The target is a KEOPS complex subunit from Methanomassiliicoccales.

Target sequence: MQASCLLELDMGSEERARTINRSLEMDNGDHARSWVEGPVLKVDCKAEGLMSLLRTIEDLMACLKVAEEITDVED

Starting minibinder sequence: SKAHAPVIVLAARLGMRVAEMRYGDHVAPERDAEIVDGVVTVEMEFNDGSVETRSYTEETFEAALAELEAAEQ

Structure prediction before any mutation:
């Protein structure tokens, strides 16, 4: 059974959101798509069932933490 | 509810908000979660309009995941 969710994370500024999104796009696969609306990062995740969706979200978290670390160092 | 709480809990742990969730052809409404002292509290709205608050420790979250995995087998 297909499962999907739309996640939102306020990055505090449009510049930071765009920078984070560019980093995520390098790691996005067939299971996630990300974009920016103002200062908010949006991620649409899809999977075959809720357990797979949870794993996709966990992978996204790992990628997001790396992207944030890189972005914060480059300030 | 068997479907939605673990996703909301995980998103809350990440500092994210779940704006929309779909499971099959169902669309779940937006849900809020709160973290206090490592316990994630979720407000669950039922079809009759009633609201129930559920709280998840790390242990009970793992139990909920096990139940979800079994249901999807």
């Amino acid at each position: 059974m297909q499962a999907s969710c739309l996640l939102e994370l306020d990055m505090g500024s449009e510049e930071r959101a765009r920078t984070i999104n560019r980093s995520l796009e390098m790691d996005n696969g067939d299971h996630a798509r990300s974009w920016v609306e103002g200062p908010v990062l949006k991620v649409d995740c899809k999977a075959e069932g809720l357990m797979s969706l949870l794993r996709t979200i966990e992978d996204l978290m790992a990628c997001l933490k790396v992207a944030e670390e890189i972005t914060d160092v480059e300030d | 509810s068997k479907a939605h709480a673990p996703v909301i809990v995980l998103a809350a742990r990440l500092g994210m908000r779940v704006a929309e969730m779909r499971y099959g052809d169902h669309v779940a409404p937006e849900r809020d979660a709160e973290i206090v002292d490592g316990v994630v509290t979720v407000e669950m709205e039922f079809n009759d309009g009633s609201v129930e608050t559920r709280s998840y420790t790390e242990e009970t979250f793992e139990a909920a995941l096990a139940e979800l995995e079994a249901a999807e087998q």

All structures and binding outcomes here come from computation, not measurement.

The first variant carries Glu69Phe, and in predicted binding it falls far behind its parent, the best design so far. In the parent, Glu69 on the binder's second helix rests against the target's Met51. Phenylalanine usually suits a methionine neighbor, yet this variant cannot be placed reliably on the target. The rigid ring may be too bulky here.

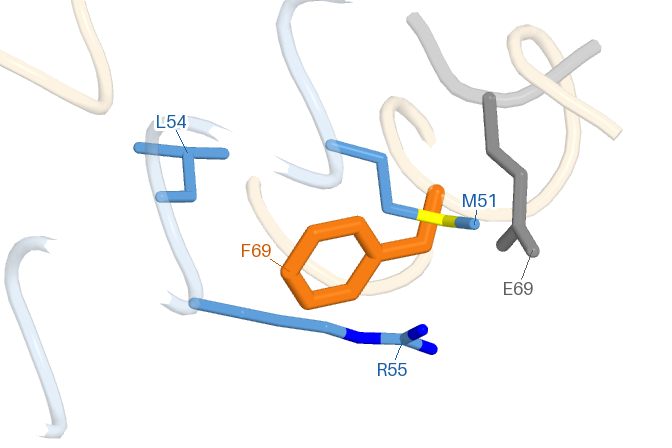
Glu69Phe, with the old side chain in gray, the new one in orange, and the target's Met51, Leu54 and Arg55 in blue. Dashes in these pictures mark polar contacts in a single prediction; some don't hold up in repeat predictions, and the text doesn't count them.

Once Ala3Ser, Tyr23His and Thr60Glu are introduced, the design is predicted to be a weaker binder. Tyr23, on the binder's first strand, lies against the target's Met1, Ala3 and Leu50, and the smaller histidine loses the Ala3 contact. Binder position 3 still just grazes target Leu50, which the binder's His4 now contacts, and position 60 stays off the interface. The smaller ring is a plausible cause, though it isn't tested alone.

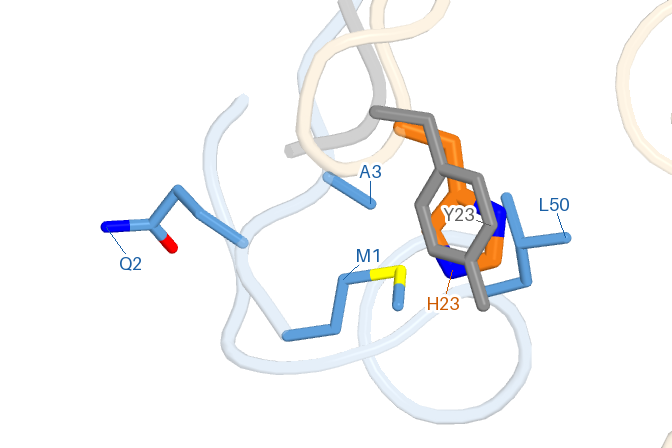
Tyr23His beside the target's Met1, Gln2, Ala3 and Leu50.

With Leu14Gln, Arg22Gly and Leu68Ala in the binder, the computed verdict is worse binding. Gln14 on the first helix still meets the target's Met61, and Gly22 keeps the strand's backbone hydrogen bond to target Ser4. On the second helix, Ala68 hardly reaches the target's Leu50 and Met51, which leucine covered. Lost hydrophobic contact and a more flexible strand could both contribute.

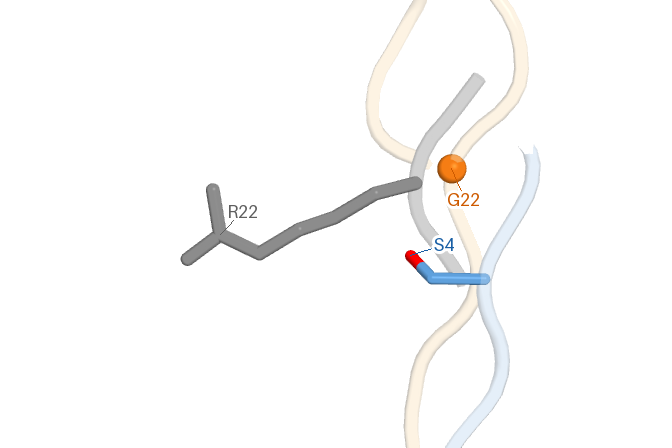
Arg22Gly next to the target's Ser4.

If we introduce Leu65Tyr, Glu69Ala and Glu72Asp, all on the second helix, we see looser predicted binding. In the parent, Leu65 brushes the target's Met51 and Leu54, Glu69 leans on Met51, and Glu72 hydrogen bonds to the backbone of target Leu50 and Met51. The variant has no dependable placement. Aspartate may be too short to reach that backbone, but the three effects can't be separated.

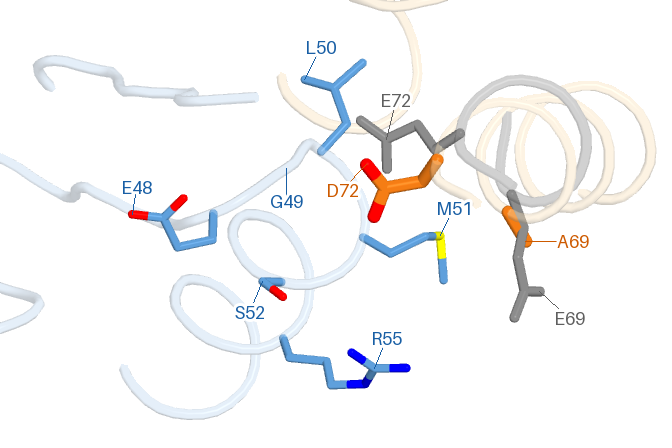
Glu72Asp and Glu69Ala near the target's Gly49, Leu50, Met51 and Arg55.

Consider Val18Asn, Tyr23Trp and Gly24Tyr, which together are predicted to worsen binding greatly. The parent's Val18 skims the target's Leu6 and Leu7, while its Tyr23 and Gly24 sit by the start of the target chain. The new contacts are uncertain because no convincing complex emerges. Two large rings side by side might crowd the end of the strand, and asparagine is a poorer strand former than valine.

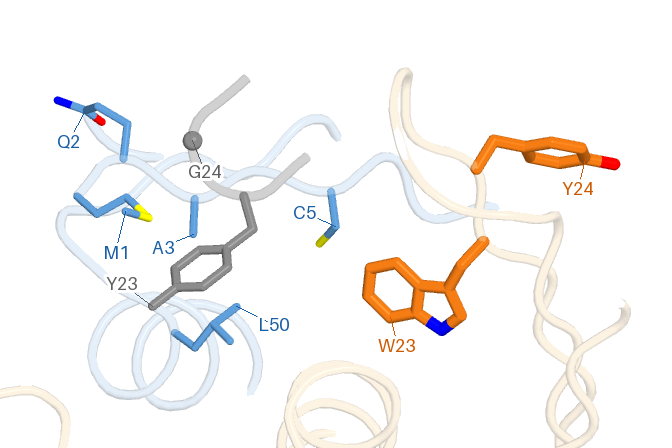
Tyr23Trp and Gly24Tyr laid onto the parent's pose, near the target's Met1, Gln2, Ala3 and Leu50.

Let's talk about Leu10Lys, Leu68Tyr and Glu72Asp. They hurt predicted binding badly, leaving the binder's position unresolved. In the parent, Leu10 on the first helix nestles against the target's Leu54 and Ile57, and Leu68 against its Leu50 and Met51. Lysine brings a charge to this greasy surface, tyrosine adds bulk, and aspartate shortens the side chain that reached the target backbone. Any of these could be costly.

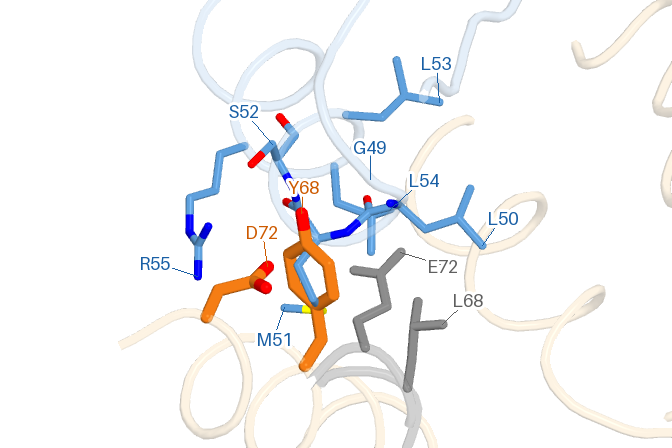
Glu72Asp and Leu68Tyr laid onto the parent's pose, by the target's Gly49, Leu50, Met51 and Leu54.

The next variant, Ala11Ile, underperforms the parent in predicted binding. Ala11 on the first helix only grazes the target's Leu7, whereas isoleucine presses on both Leu7 and Ile57. The binder's Met16 also gains target Met61, but its Leu10 loses Ile57. The larger side chain seems to compete with a neighbor for the same surface.

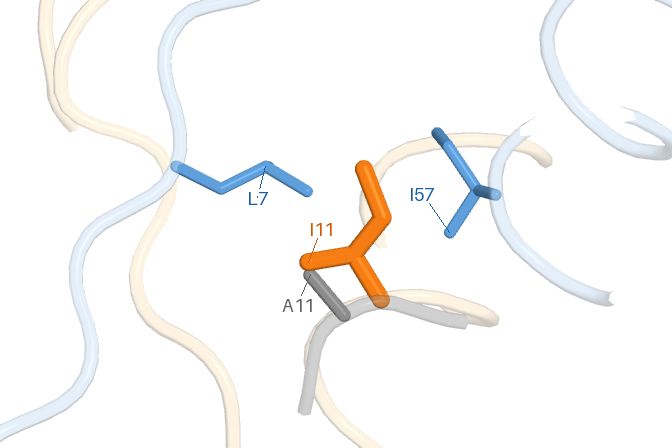
Ala11Ile with the target's Leu7 and Ile57.

Once Val7Ile, Gly24Ser and Leu68Phe go in, the design is expected to be a much weaker binder. The parent's Val7, on the first helix, fits against the target's Leu53 and Leu54, and its Leu68 covers the nearby Leu50 and Met51. Both replacements are hydrophobic but larger, while serine restricts the loop at position 24. Overpacking is possible, but with no trustworthy model of the complex it remains a guess.

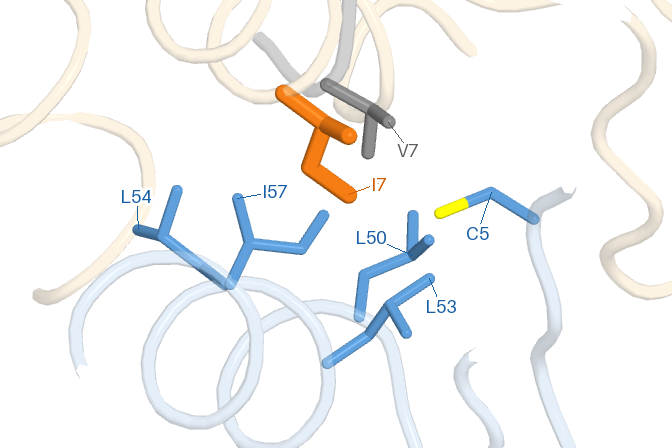
Val7Ile among the target's Cys5, Leu50, Leu53, Leu54 and Ile57.

The computed verdict on Leu14Asp is that binding worsens. This first-helix position touches the target's Met61 before and after, so the difference probably lies in the chemistry. Leucine offers methionine a nonpolar partner, while aspartate offers a charge that prefers water, and it is also less suited to a helix.

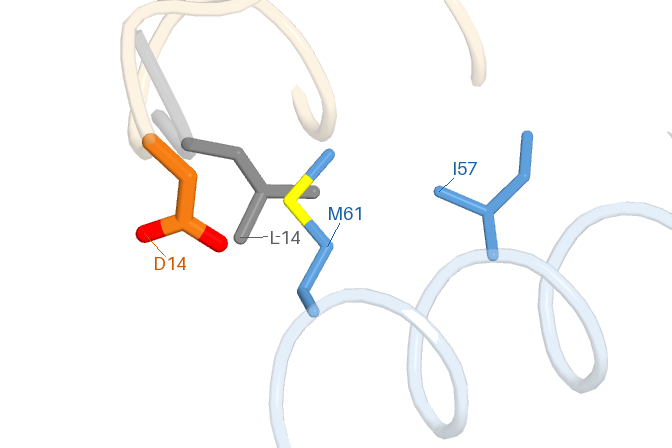
Leu14Asp beside the target's Ile57 and Met61.

If we introduce Ala3Pro, Arg17Lys and Tyr23Asp, predicted binding becomes far looser. The parent's Arg17 holds the target's Glu8 through a backbone hydrogen bond and a salt bridge, and its Tyr23 covers target Met1, Ala3 and Leu50. The variant finds no clear binding position. Lysine keeps the positive charge, so the lost ring is a tempting explanation, but lysine's shorter reach or a proline-stiffened opening loop could matter too.

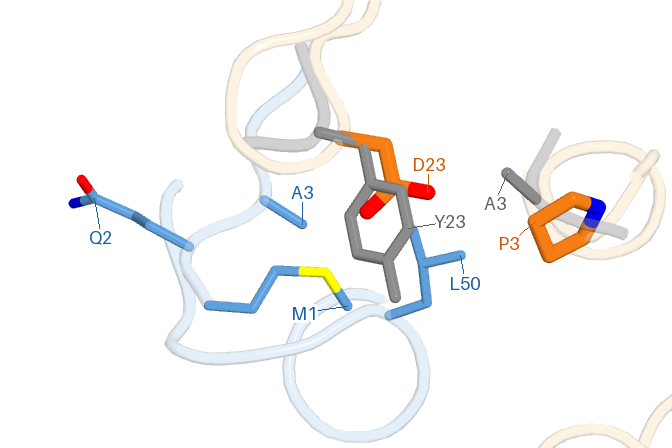
Tyr23Asp and Ala3Pro near the target's Met1, Gln2, Ala3 and Leu50.

Consider Glu58Asp, which is predicted to improve binding. The mutation shortens an acidic side chain on the second helix while keeping its charge. Neither residue makes a consistent contact with the target, so the contacts don't explain the gain. This variant becomes the parent.

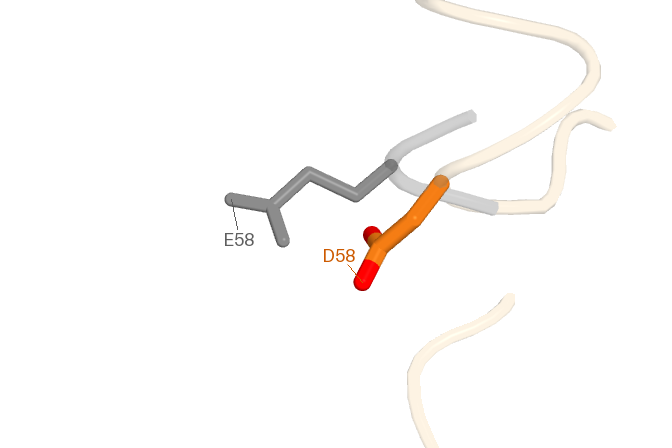
Glu58Asp, with no target residue close enough to draw.

Let's talk about Leu65Val. It leaves predicted binding about the same. Leucine only brushes the target's Met51 and Leu54, while valine settles against both, and the binder's Glu69 gains a salt bridge to target Arg55. The added contacts bring no clear benefit, and the parent stays as it is.

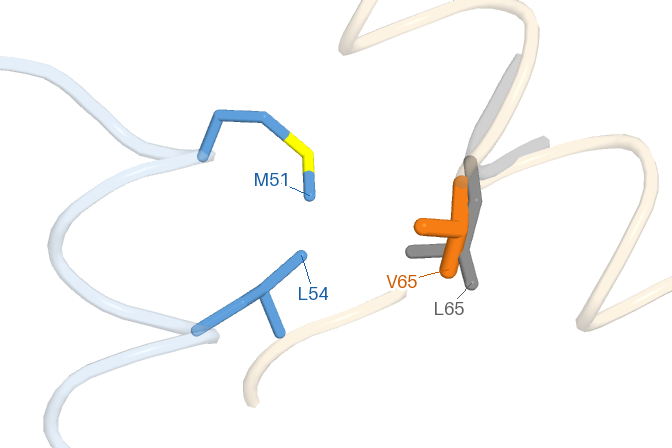
Leu65Val beside the target's Met51 and Leu54.

The variant with Gly24Tyr alone trails the parent in predicted binding. In the current parent, this loop glycine forms a backbone hydrogen bond with the target's Gln2. Tyrosine keeps it and leans on target Met1, but the binder's Tyr23 loses Met1, suggesting that the rings compete. New contacts from binder Met16 to target Glu8 and binder Val18 to target Leu7 don't compensate.

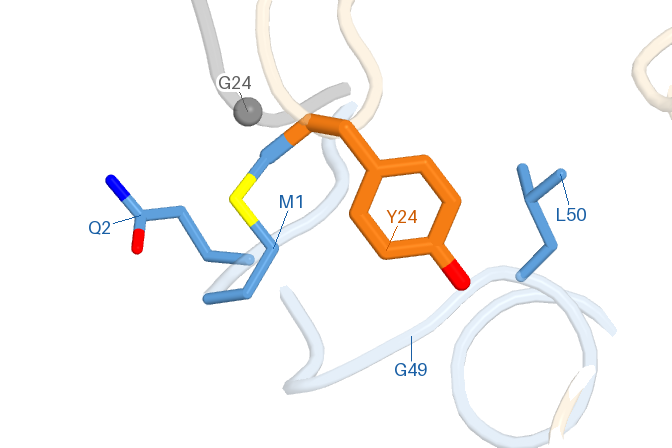
Gly24Tyr with the target's Met1, Gln2, Gly49 and Leu50.

Once Pro29Asn is introduced, the design is predicted to be a much tighter binder. Position 29, on the second strand, has no lasting target contact in either form. Elsewhere, the binder's Met21 shifts from target Cys5 to Leu53, and its Leu68 lets go of target Met51. These shifts don't readily explain the gain. Proline lacks a backbone amide hydrogen, so replacing it may help the binder's own sheet. The mutation joins Glu58Asp in the parent.

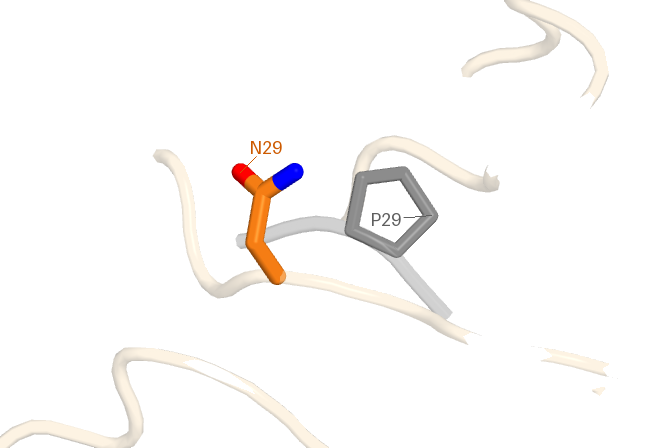
Pro29Asn, with no target residue near enough to show.

For Val18Leu, the computed verdict is much worse binding. Val18 on the first strand only lightly touches the target's Cys5, Leu6 and Leu7, yet with leucine the binder no longer docks convincingly. Valine's beta-branched shape favors strands, and both leucine and the earlier asparagine lack it. Its job may be to keep the strand in shape for pairing with the target.

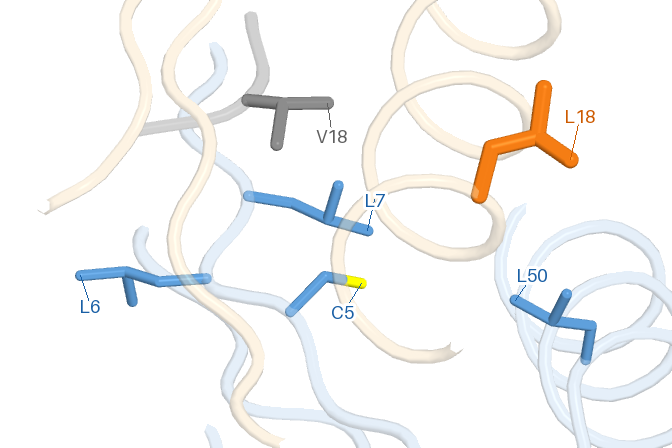
Val18Leu laid onto the parent's pose, by the target's Cys5, Leu6, Leu7 and Leu50.

If we introduce Ala11Met, we see looser modelled binding. Where alanine just skims the target's Leu7, methionine reaches Leu7, Ile57 and Met61. Meanwhile, the binder's Val7 and Leu10 both lose target Leu54, and Leu10 loses Ile57 too. As with isoleucine, extra bulk here appears to push neighbors off the target helix.

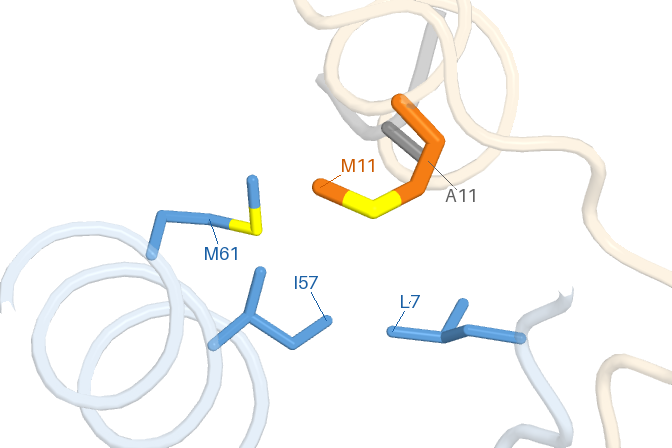
Ala11Met among the target's Leu7, Ile57 and Met61.

Consider Ile8Phe, Leu65Val and Ala70Glu, which together are expected to improve binding. Helix positions 8 and 70 have no steady hold on the target before or after, while Val65 firms up the contact with target Met51. The binder's Pro6, Val7 and Met16 pick up target Leu54, Ile57 and Glu8, respectively, and its Met21 loses Leu53. Leu65Val alone was neutral in an earlier parent, so no single mutation can be credited. All three carry forward.

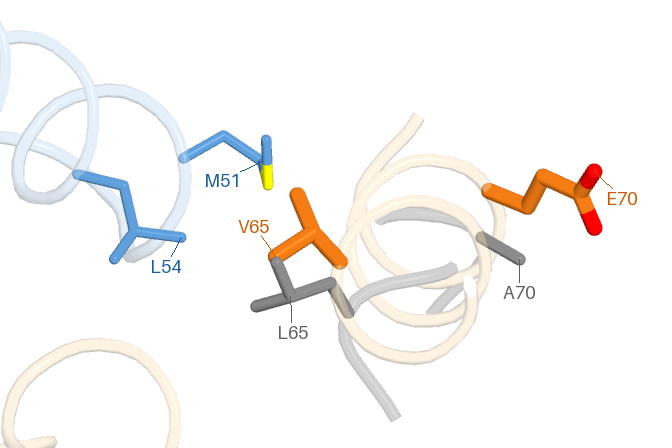
Leu65Val and Ala70Glu, shown with the target's Met51 and Leu54.

Let's talk about Arg22Ile. It hurts predicted binding severely. The parent's Arg22 pairs backbone to backbone with the target's Ser4, while the variant has no reliable bound arrangement. Isoleucine normally suits strands, and even glycine kept this bond, so the contacts offer little explanation. The position may favor a long, polar side chain.

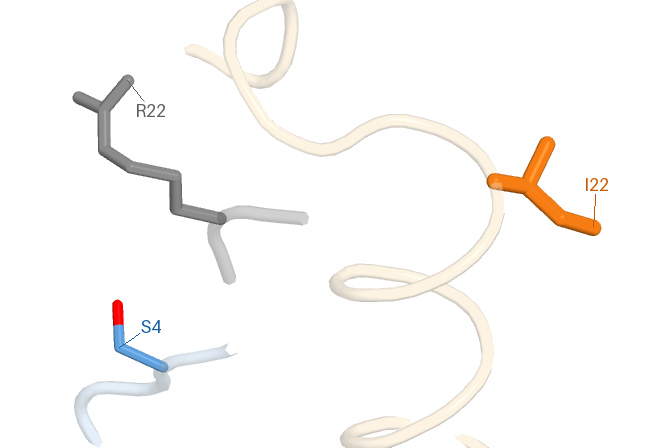
Arg22Ile laid onto the parent's pose, next to the target's Ser4.

The Ala3Glu variant roughly matches the parent in predicted binding. In the binder's opening loop, glutamate lies against the target's Leu50, which alanine scarcely reaches. However, the binder's Glu72 loses its packing against Leu50 and its hydrogen bond to the backbone of target Met51. The changes may cancel out, and the mutation isn't kept.

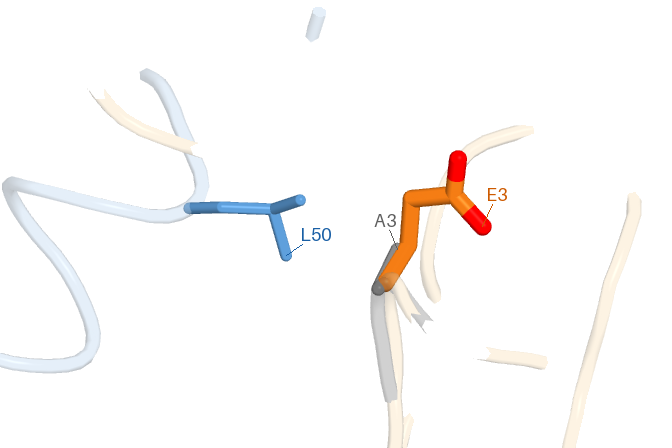
Ala3Glu beside the target's Leu50.

The best design overall carries Ile8Phe, Pro29Asn, Glu58Asp, Leu65Val and Ala70Glu. It is predicted to bind far better than the starting design, and its interface is modelled with confidence.

Final sequence: SKAHAPVFVLAARLGMRVAEMRYGDHVANERDAEIVDGVVTVEMEFNDGSVETRSYTDETFEAAVAELEEAEQ

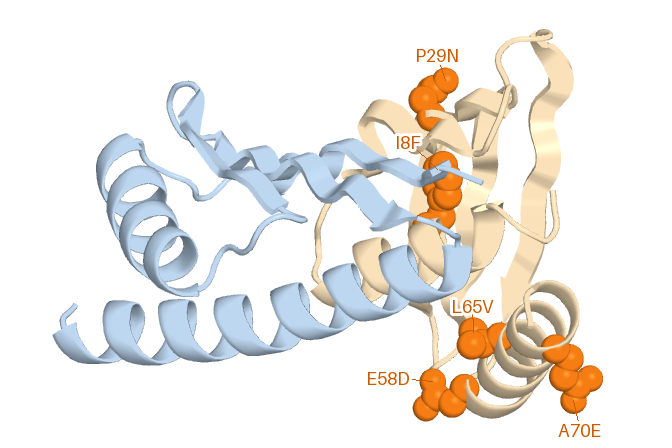
The final complex, with the target in pale blue, the binder in pale orange, and side chains that differ from the start as orange spheres.

For this target, the predictions favor a paired strand backed by closely fitted hydrophobic side chains. The binder's Arg17, Ala19, Glu20, Arg22 and Gly24 form backbone hydrogen bonds along the target's Glu8, Leu6, Ser4 and Gln2. The favored side chains in this stretch are a positive Arg17 opposite target Glu8, a beta-branched Val18, arginine at 22, a small Gly24, and an aromatic Tyr23 over target Met1, Ala3 and Leu50.

The binder's nonpolar Pro6, Val7, Leu10 and Leu14 cover the target's Leu54, Ile57 and Met61, with a small Ala11 apparently leaving them room, while binder Met16 and Met21 rest on the target strand. From the second helix, Val65, Leu68 and Glu69 cover target Leu50 and Met51, and Glu72 supplies a long acidic side chain that reaches the backbone there.

The predictions argue against bulk at binder positions 11, 24 and 69, a negative charge at 14, leucine at 18 and isoleucine at 22. Changes at 7, 10, 17, 23, 68 and 72 also fare poorly, though they are tested only in combinations. Every step that improves predicted binding includes a mutation away from the interface, so the predictions favor preserving the contact surface while exploring the scaffold behind it.